# Designing an antibody Fv against CdiI

Target, CdiI from Gammaproteobacteria: MRYPCPCCGYLTFDEEPCGTYEICPVCYWEDDIAQNKDPDYDGGANGISLNNAKENFFKYGAIKREFLKNVRKPLDDESL

Starting Fv, numbered sequentially along each chain: VH: QVQLQESGPGLVKPSQTLSLTCSFSGFSSSFTAIVFGWIRQPSGKGLEWLAYILDTGSTYYNPSLKSRLTISKDTSKNQVSLKITSVTAADTAVYFCARLGPYYIKYWGQGTLVTVSS VL: DIQMTQSTSSLSASVGDRVTITCRASQRIDYGLAWYQQKPGKAVKLLIYYEDDLASGVPSRFSGSGSGTDYTLTISSLQQEDFATYFCQQSGSVSWTFGQGTKLEIK

Here is the predicted structure of the unmutated complex.
Amino acid sequence: MRYPCPCCGYLTFDEEPCGTYEICPVCYWEDDIAQNKDPDYDGGANGISLNNAKENFFKYGAIKREFLKNVRKPLDDESL
Amino acid sequence: QVQLQESGPGLVKPSQTLSLTCSFSGFSSSFTAIVFGWIRQPSGKGLEWLAYILDTGSTYYNPSLKSRLTISKDTSKNQVSLKITSVTAADTAVYFCARLGPYYIKYWGQGTLVTVSS
Amino acid sequence: DIQMTQSTSSLSASVGDRVTITCRASQRIDYGLAWYQQKPGKAVKLLIYYEDDLASGVPSRFSGSGSGTDYTLTISSLQQEDFATYFCQQSGSVSWTFGQGTKLEIK
Repeated sequence: MRYPCPCCGYLTFDEEPCGTYEICPVCYWEDDIAQNKDPDYDGGANGISLNNAKENFFKYGAIKREFLKNVRKPLDDESL
Repeated sequence: QVQLQESGPGLVKPSQTLSLTCSFSGFSSSFTAIVFGWIRQPSGKGLEWLAYILDTGSTYYNPSLKSRLTISKDTSKNQVSLKITSVTAADTAVYFCARLGPYYIKYWGQGTLVTVSS
Repeated sequence: DIQMTQSTSSLSASVGDRVTITCRASQRIDYGLAWYQQKPGKAVKLLIYYEDDLASGVPSRFSGSGSGTDYTLTISSLQQEDFATYFCQQSGSVSWTFGQGTKLEIK
């Protein structure tokens, strides 16, 4: 069973994202529980808050522009 | 499964405010990155995006219409709404709500026709 | 804004024909070109996303191709149910723009 990424919402996580430090292949969000629980916290694993990462993903497809080369398009079965 | 259904007045007089509502289902509240938007199509013409709203609450509007548009979301009611003020005959169109991603529109509503009659 | 141009507004073809519909962007598109089918009285349907990926449930006779500024939708063997208007859409930022549509009429 796949779980939605807290940032992009695509089903890219193999485990429920509760601080696993798994990285989403679609948006590059690293699962940091402090940032999941406080979506405005800009410390943690990502160096950008969850809310800002969501805005960036909608605008250009990754949590930060520097990661555009590291991400891929979501698969059809990841958008359920 | 994702379902989107528009509801609108059908007929609106010029200078009034057009109010549209989209009811959505098939989304979990845990899908925090879901983006909704509105698109319209005047009769015999092309499609025009109107507005988007992110789960963060951020709103984006078509600049040509920005002063007249308001998009809002009520997650407790599973609804997205659009208001267009000071309508004219140019606002006569089929209005679609949609579920958006950053690259394509995955799901469209059936559309609701709104006629602005003098 | 990136403008999308479909140079052909109407196209006539026979069942079994190979049909190509074109779309040109005013500048390079890197992230998203989609194709949609609109039939009278029916909801708009996604056919192709990411330039060439076929949406779920869409017949394999539909395909997309292109890069940069020039994109095509191809129907390899036209069927009667393919009578519709087809339009392209780009999404670069939050500024989404659509082609004006190509109406496909079956002789």

All structures and binding outcomes described here are computed predictions, not measurements.

## The heavy-chain CDR-H3 and CDR-H2 loops

Q: What does heavy-chain G101Y, in CDR-H3, do to the starting design?

A: The variant is predicted to bind better and becomes the incumbent, the design on which new mutations are made. Glycine has no lasting contact here, whereas the tyrosine lies against target Y10. Heavy-chain L100 and light-chain W96 also settle against target F58, and heavy-chain Y60 gains a hydrogen bond to target K59. The benefit may come from both the new ring and a closer fit nearby.

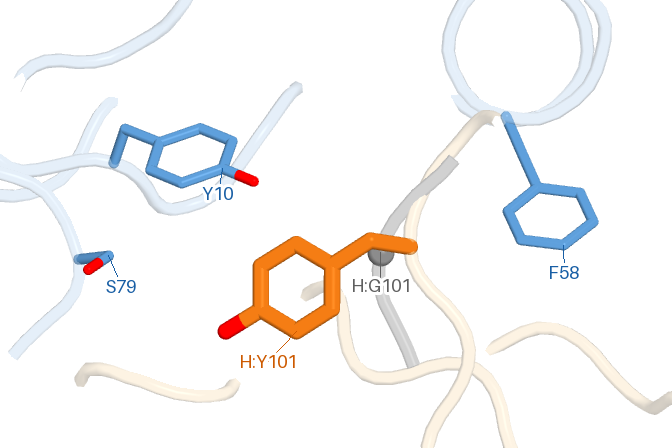
Heavy-chain G101Y near target Y10, F58 and S79, with the old side chain gray, the new one orange and target residues blue. Dashes in these pictures mark polar contacts in a single prediction; a bond that most other predictions lack is treated as absent in the text.

Q: How does heavy-chain D55Y, in CDR-H2, fare?

A: It ranks worse than the incumbent. The aspartate rests against target K54 and forms a salt bridge with it, which neutral tyrosine cannot do. Losing that charge pair is a likely cause, although the variant cannot be placed reliably on the target.

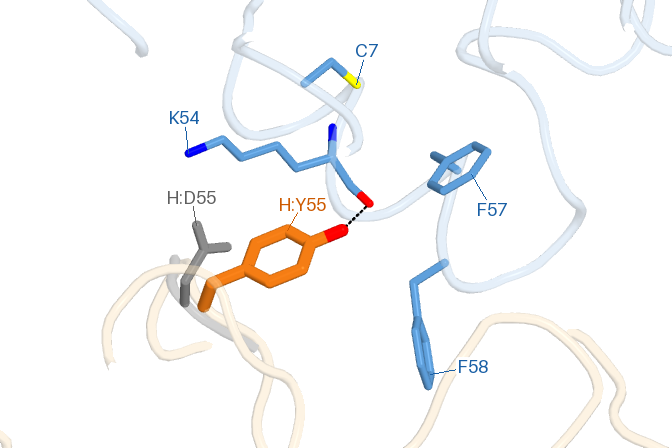
Heavy-chain D55Y with target C7, K54, F57 and F58.

Q: What follows from heavy-chain Y104M, in CDR-H3?

A: The predicted effect is negative, so the tyrosine stays. It only grazes target Y10, and the methionine variant has no dependable modelled position. The contacts do not explain this loss.

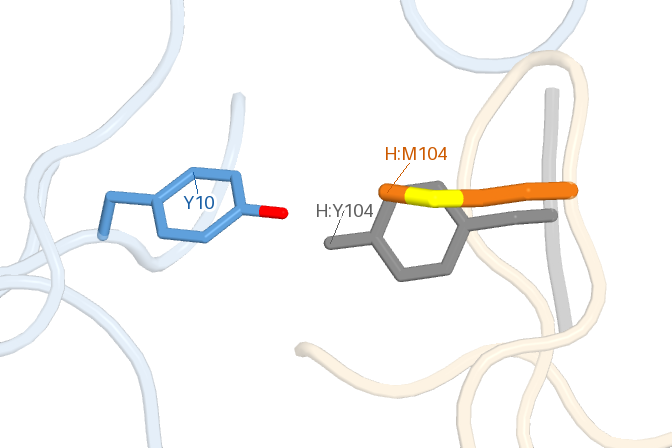
Heavy-chain Y104M beside target Y10.

Q: What happens when heavy-chain V35K, Y52F, Y60L and L100W are combined?

A: The variant comes out far behind in the prediction and is dropped. In the incumbent, heavy-chain V35, Y52 and L100 gather around target F58, while heavy-chain Y60 hydrogen-bonds to target E55 and K59. Adding charge and bulk beside the phenyl ring could be costly, as could removing the hydrogen-bonding hydroxyl. The new arrangement is uncertain, and no single mutation can be blamed.

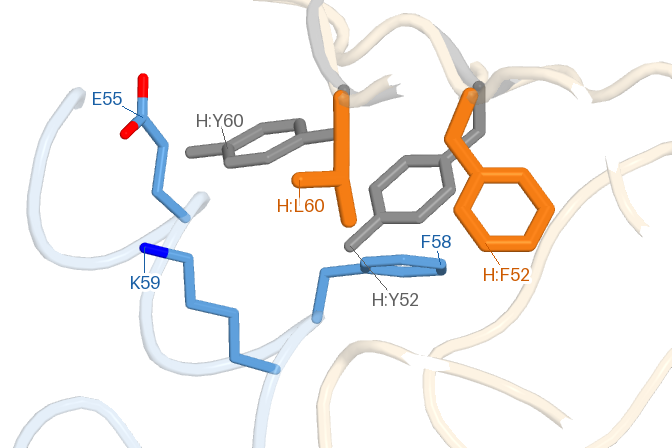
Heavy-chain Y60L and Y52F, laid onto the earlier design's pose, with target E55, F58 and K59.

Q: How does heavy-chain D55A compare with the incumbent?

A: It ranks far worse, and the aspartate is kept. Alanine cannot form the salt bridge to target K54, and again no reliable complex emerges. Since both a large and a small neutral replacement lose, the missing negative charge is a better explanation than crowding.

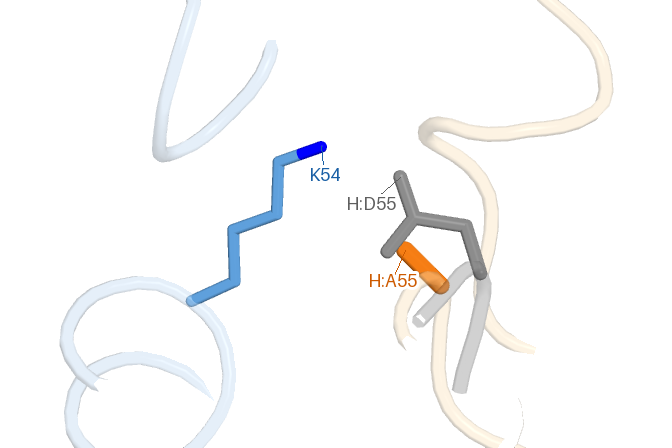
Heavy-chain D55A beside target K54.

Q: What about heavy-chain T56W, one position along CDR-H2?

A: This mutation is expected to reduce affinity and is not kept. Threonine touches target N51 and K54 and hydrogen-bonds to target E55. Tryptophan lies against the same residues, but that hydrogen bond disappears, as does the one from heavy-chain S58 to target E55. On this polar helix, a large ring seems a poor exchange for hydrogen bonds.

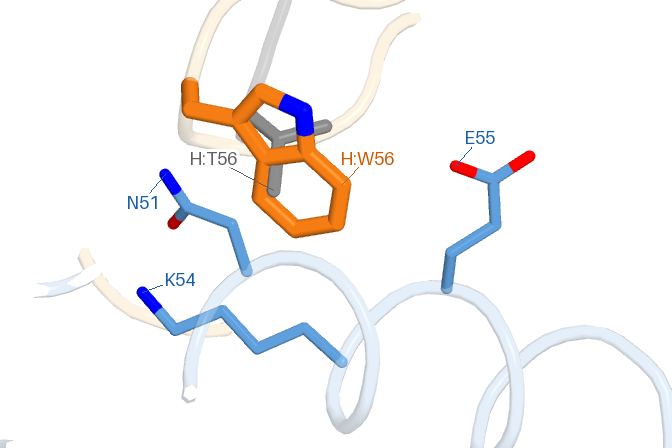
Heavy-chain T56W with target N51, K54 and E55.

## Around target F57 and F58

Q: Where does a round of heavy-chain A33S, L100F, Y101G and P102Y land?

A: It is predicted to bind worse, leaving the incumbent in place. Heavy-chain Y102 retains proline's contacts with target F57 and F58 and adds a backbone hydrogen bond with target Y10. Polar links to target D76 and S79 also appear. However, heavy-chain F100 loses leucine's hold on target F58, heavy-chain G101 and S33 only skim target Y10 and C8 respectively, and hydrogen bonds to target K59 and Y60 vanish. The losses apparently outweigh the gains.

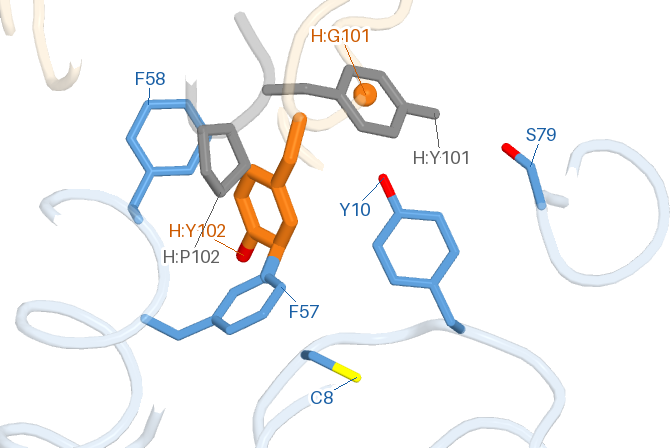
Heavy-chain P102Y and Y101G with target C8, Y10, F57, F58 and S79.

Q: What comes of heavy-chain Y52N, D55Y and P102S together with light-chain Y50W?

A: The combination ranks far worse and is discarded. It replaces heavy-chain residues that meet target F58, K54 and F57, plus the light-chain tyrosine against target K73. Its own contacts cannot be assigned with confidence. D55Y already loses alone, and small polar side chains may also cover the target's phenylalanines poorly.

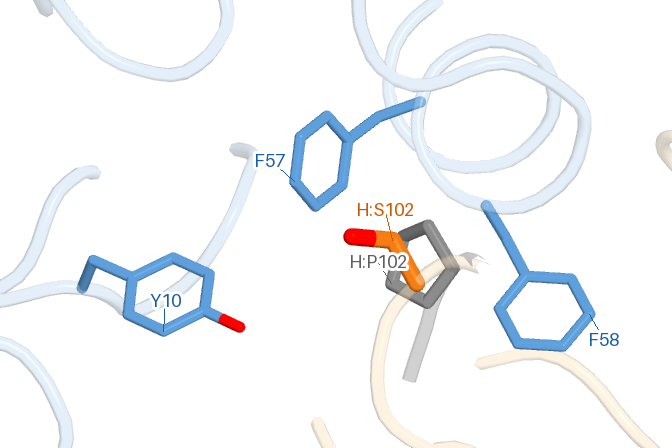
Heavy-chain P102S, laid onto the earlier design's pose, with target Y10, F57 and F58.

Q: How does heavy-chain V35N, in CDR-H1, turn out?

A: It comes out behind in the prediction, so valine remains. Valine offers a nonpolar surface to target F58, while the asparagine variant finds no trustworthy placement. A preference for a hydrophobic side chain would fit both this result and the earlier combination containing V35K.

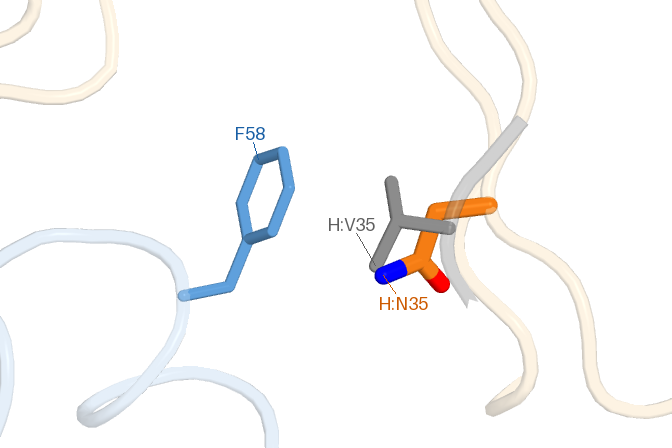
Heavy-chain V35N beside target F58.

## CDR-H1 and the loops around it

Q: What is the effect of heavy-chain S30W?

A: Predicted binding is about unchanged, and the incumbent stands. Serine just brushes target P4, whereas tryptophan makes fuller contact with it, and heavy-chain Y104 gains a hydrogen bond to target Y10. Extra contacts evidently need not improve a design.

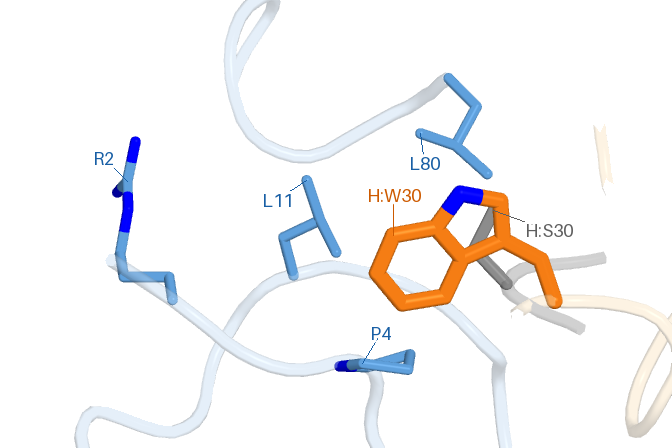
Heavy-chain S30W with target R2, P4, L11 and L80.

Q: And heavy-chain F31V, next door?

A: It ranks about level with the incumbent and is not adopted. Phenylalanine leans on target L80, while the shorter valine has no lasting partner. That hydrophobic contact appears to contribute little.

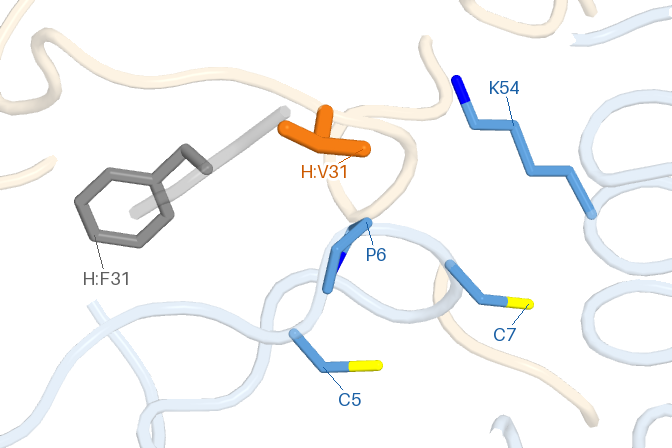
Heavy-chain F31V, with the old binder laid onto the new pose, near target C5, P6, C7 and K54.

Q: What does heavy-chain A33G do?

A: This variant is predicted to bind far better and becomes the incumbent, carrying G101Y with it. Alanine sits against target C8, whereas glycine only lightly meets target C7 and C8, and a hydrogen bond from heavy-chain K106 to target S79 is lost. These contacts do not account for the gain. Removing the methyl group may relieve crowding or let CDR-H1 bend more comfortably beside the target's cysteine-rich loop.

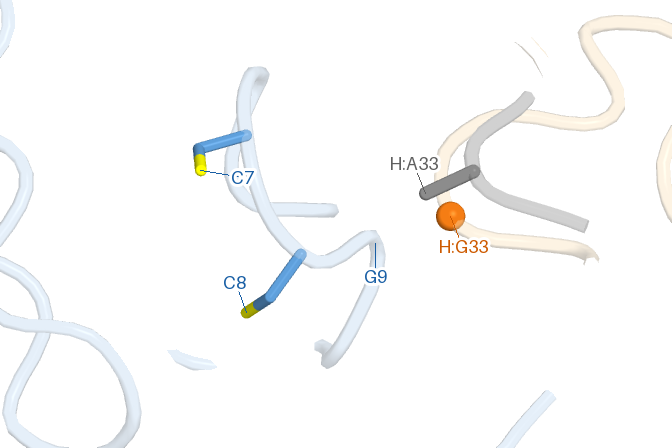
Heavy-chain A33G with target C7, C8 and G9.

Q: How do heavy-chain S28R, L100D and P102I fare alongside light-chain S93R?

A: The predicted effect is strongly negative, and none is kept. Heavy-chain D100 loses leucine's contact with target F58, heavy-chain I102 meets target F58 but no longer F57, and heavy-chain R28 gives up a faint touch on target L80. The Fv shifts, bringing light-chain R93 against target Y60 and heavy-chain Y101 against target G9 and S79, while CDR-H2 loses contacts with target N51, K54 and E55. Charge in the hydrophobic cluster is a plausible cause, but this round does not isolate it.

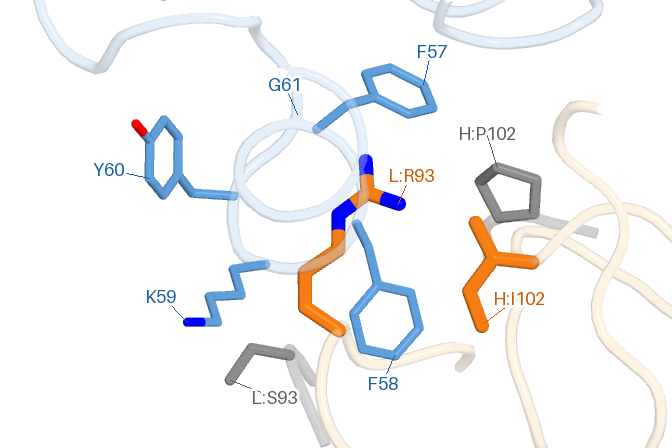
Heavy-chain P102I and light-chain S93R, with the old binder laid onto the new pose, near target F57 through G61.

Q: What results from heavy-chain T32A?

A: It is expected to reduce affinity, so threonine is retained. Threonine spans target P6 and G9, while alanine reaches only P6. The larger, branched side chain probably fills this stretch of the target loop better.

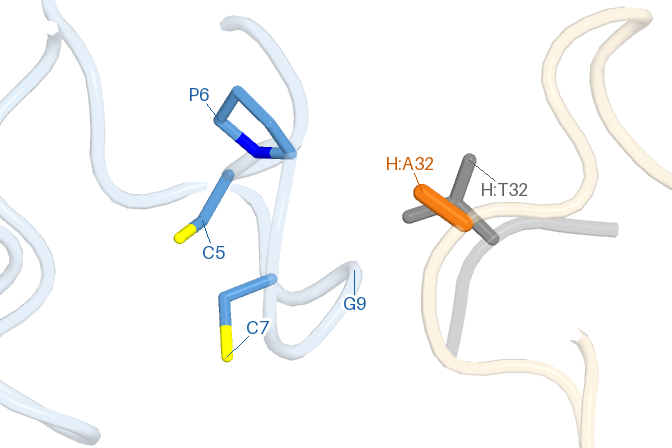
Heavy-chain T32A with target C5, P6, C7 and G9.

## Along the target helix from K54 to Y60

Q: What happens with heavy-chain S58A, Y60R and Y103F plus light-chain Y31D?

A: The variant comes out ahead in the prediction, and all four mutations enter the incumbent. Heavy-chain R60 replaces tyrosine's hydrogen bond to target E55 with a salt bridge, though it also lies near the like charge of target K59. Heavy-chain A58 gives up serine's hydrogen bond to the same glutamate.

In CDR-H3, heavy-chain F103 loses the hydrogen bond to the backbone of target Y60 but rests against target Y60 and G61, and heavy-chain Y101 loosens from target Y10. Light-chain position 31 has no stable contact before or after. The salt bridge may offset the losses, but credit belongs to the set.

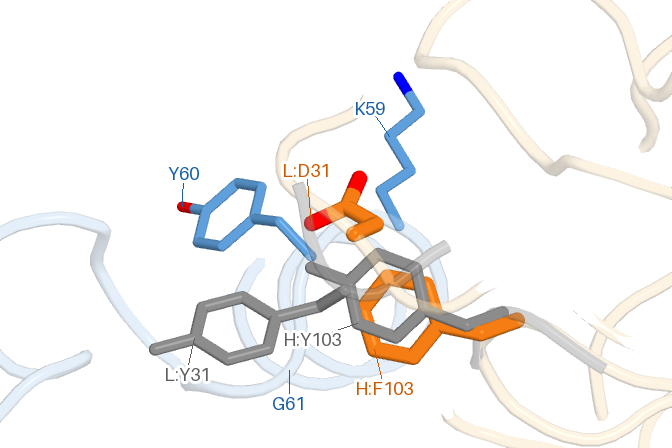
Heavy-chain Y103F and light-chain Y31D with target K59, Y60 and G61.

Q: How does a round of heavy-chain G33E, D55G, R60G and Y101N compare?

A: It ranks far worse, and the incumbent holds. The glycines at heavy-chain 55 and 60 remove the salt bridges to target K54 and E55. Heavy-chain E33 finds no steady partner, and its neighbour T32 leaves target P6 and G9. Heavy-chain N101, like the tyrosine before it, only grazes target Y10 and F58, while heavy-chain L54 gains contact with that phenylalanine. Lost charge pairing and a displaced CDR-H1 could both contribute.

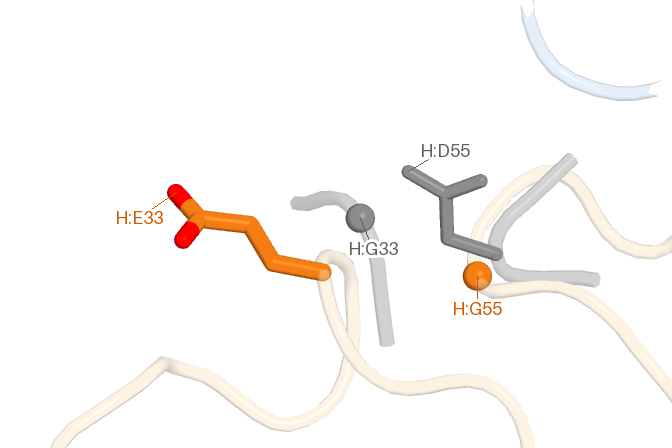
Heavy-chain G33E and D55G, with the old binder laid onto the new pose.

## The whole interface

The best design carries heavy-chain A33G, S58A, Y60R, G101Y and Y103F with light-chain Y31D. It is predicted to bind far better than the starting Fv, and its interface is modelled with confidence.

Final sequence: VH: QVQLQESGPGLVKPSQTLSLTCSFSGFSSSFTGIVFGWIRQPSGKGLEWLAYILDTGATRYNPSLKSRLTISKDTSKNQVSLKITSVTAADTAVYFCARLYPFYIKYWGQGTLVTVSS VL: DIQMTQSTSSLSASVGDRVTITCRASQRIDDGLAWYQQKPGKAVKLLIYYEDDLASGVPSRFSGSGSGTDYTLTISSLQQEDFATYFCQQSGSVSWTFGQGTKLEIK

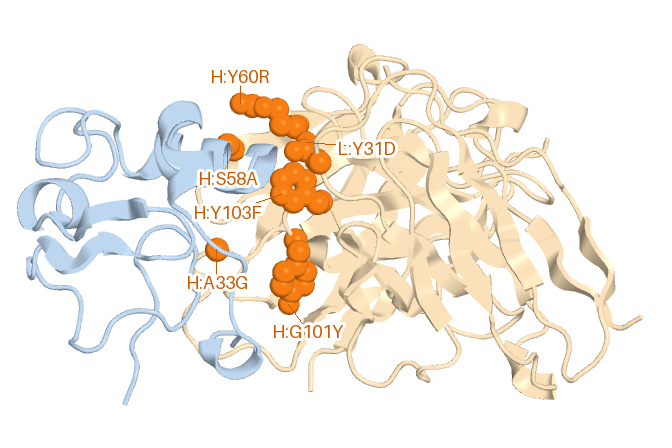
The final complex, with the target pale blue, the binder pale orange and side chains that differ from the start as orange spheres.

The predictions favor a nonpolar and aromatic cradle for target F58, built from heavy-chain V35, Y52, L100 and P102 and light-chain W96. Around it they favor complementary charges, most clearly heavy-chain D55 against target K54. Heavy-chain R60 pairs with target E55 and light-chain D53 with target K73, while heavy-chain F103 and light-chain Y50 lay rings against target Y60 and K73, though none of these is tested alone.

Elsewhere on the heavy chain, the predictions prefer glycine at 33, threonine at 32 and 56, and tyrosine at 101 and 104, and are indifferent to the changes tried at 30 and 31. They argue against neutralizing heavy-chain D55, putting a bulky ring at heavy-chain 56, or replacing the hydrophobic neighbours of target F58 with polar or charged side chains.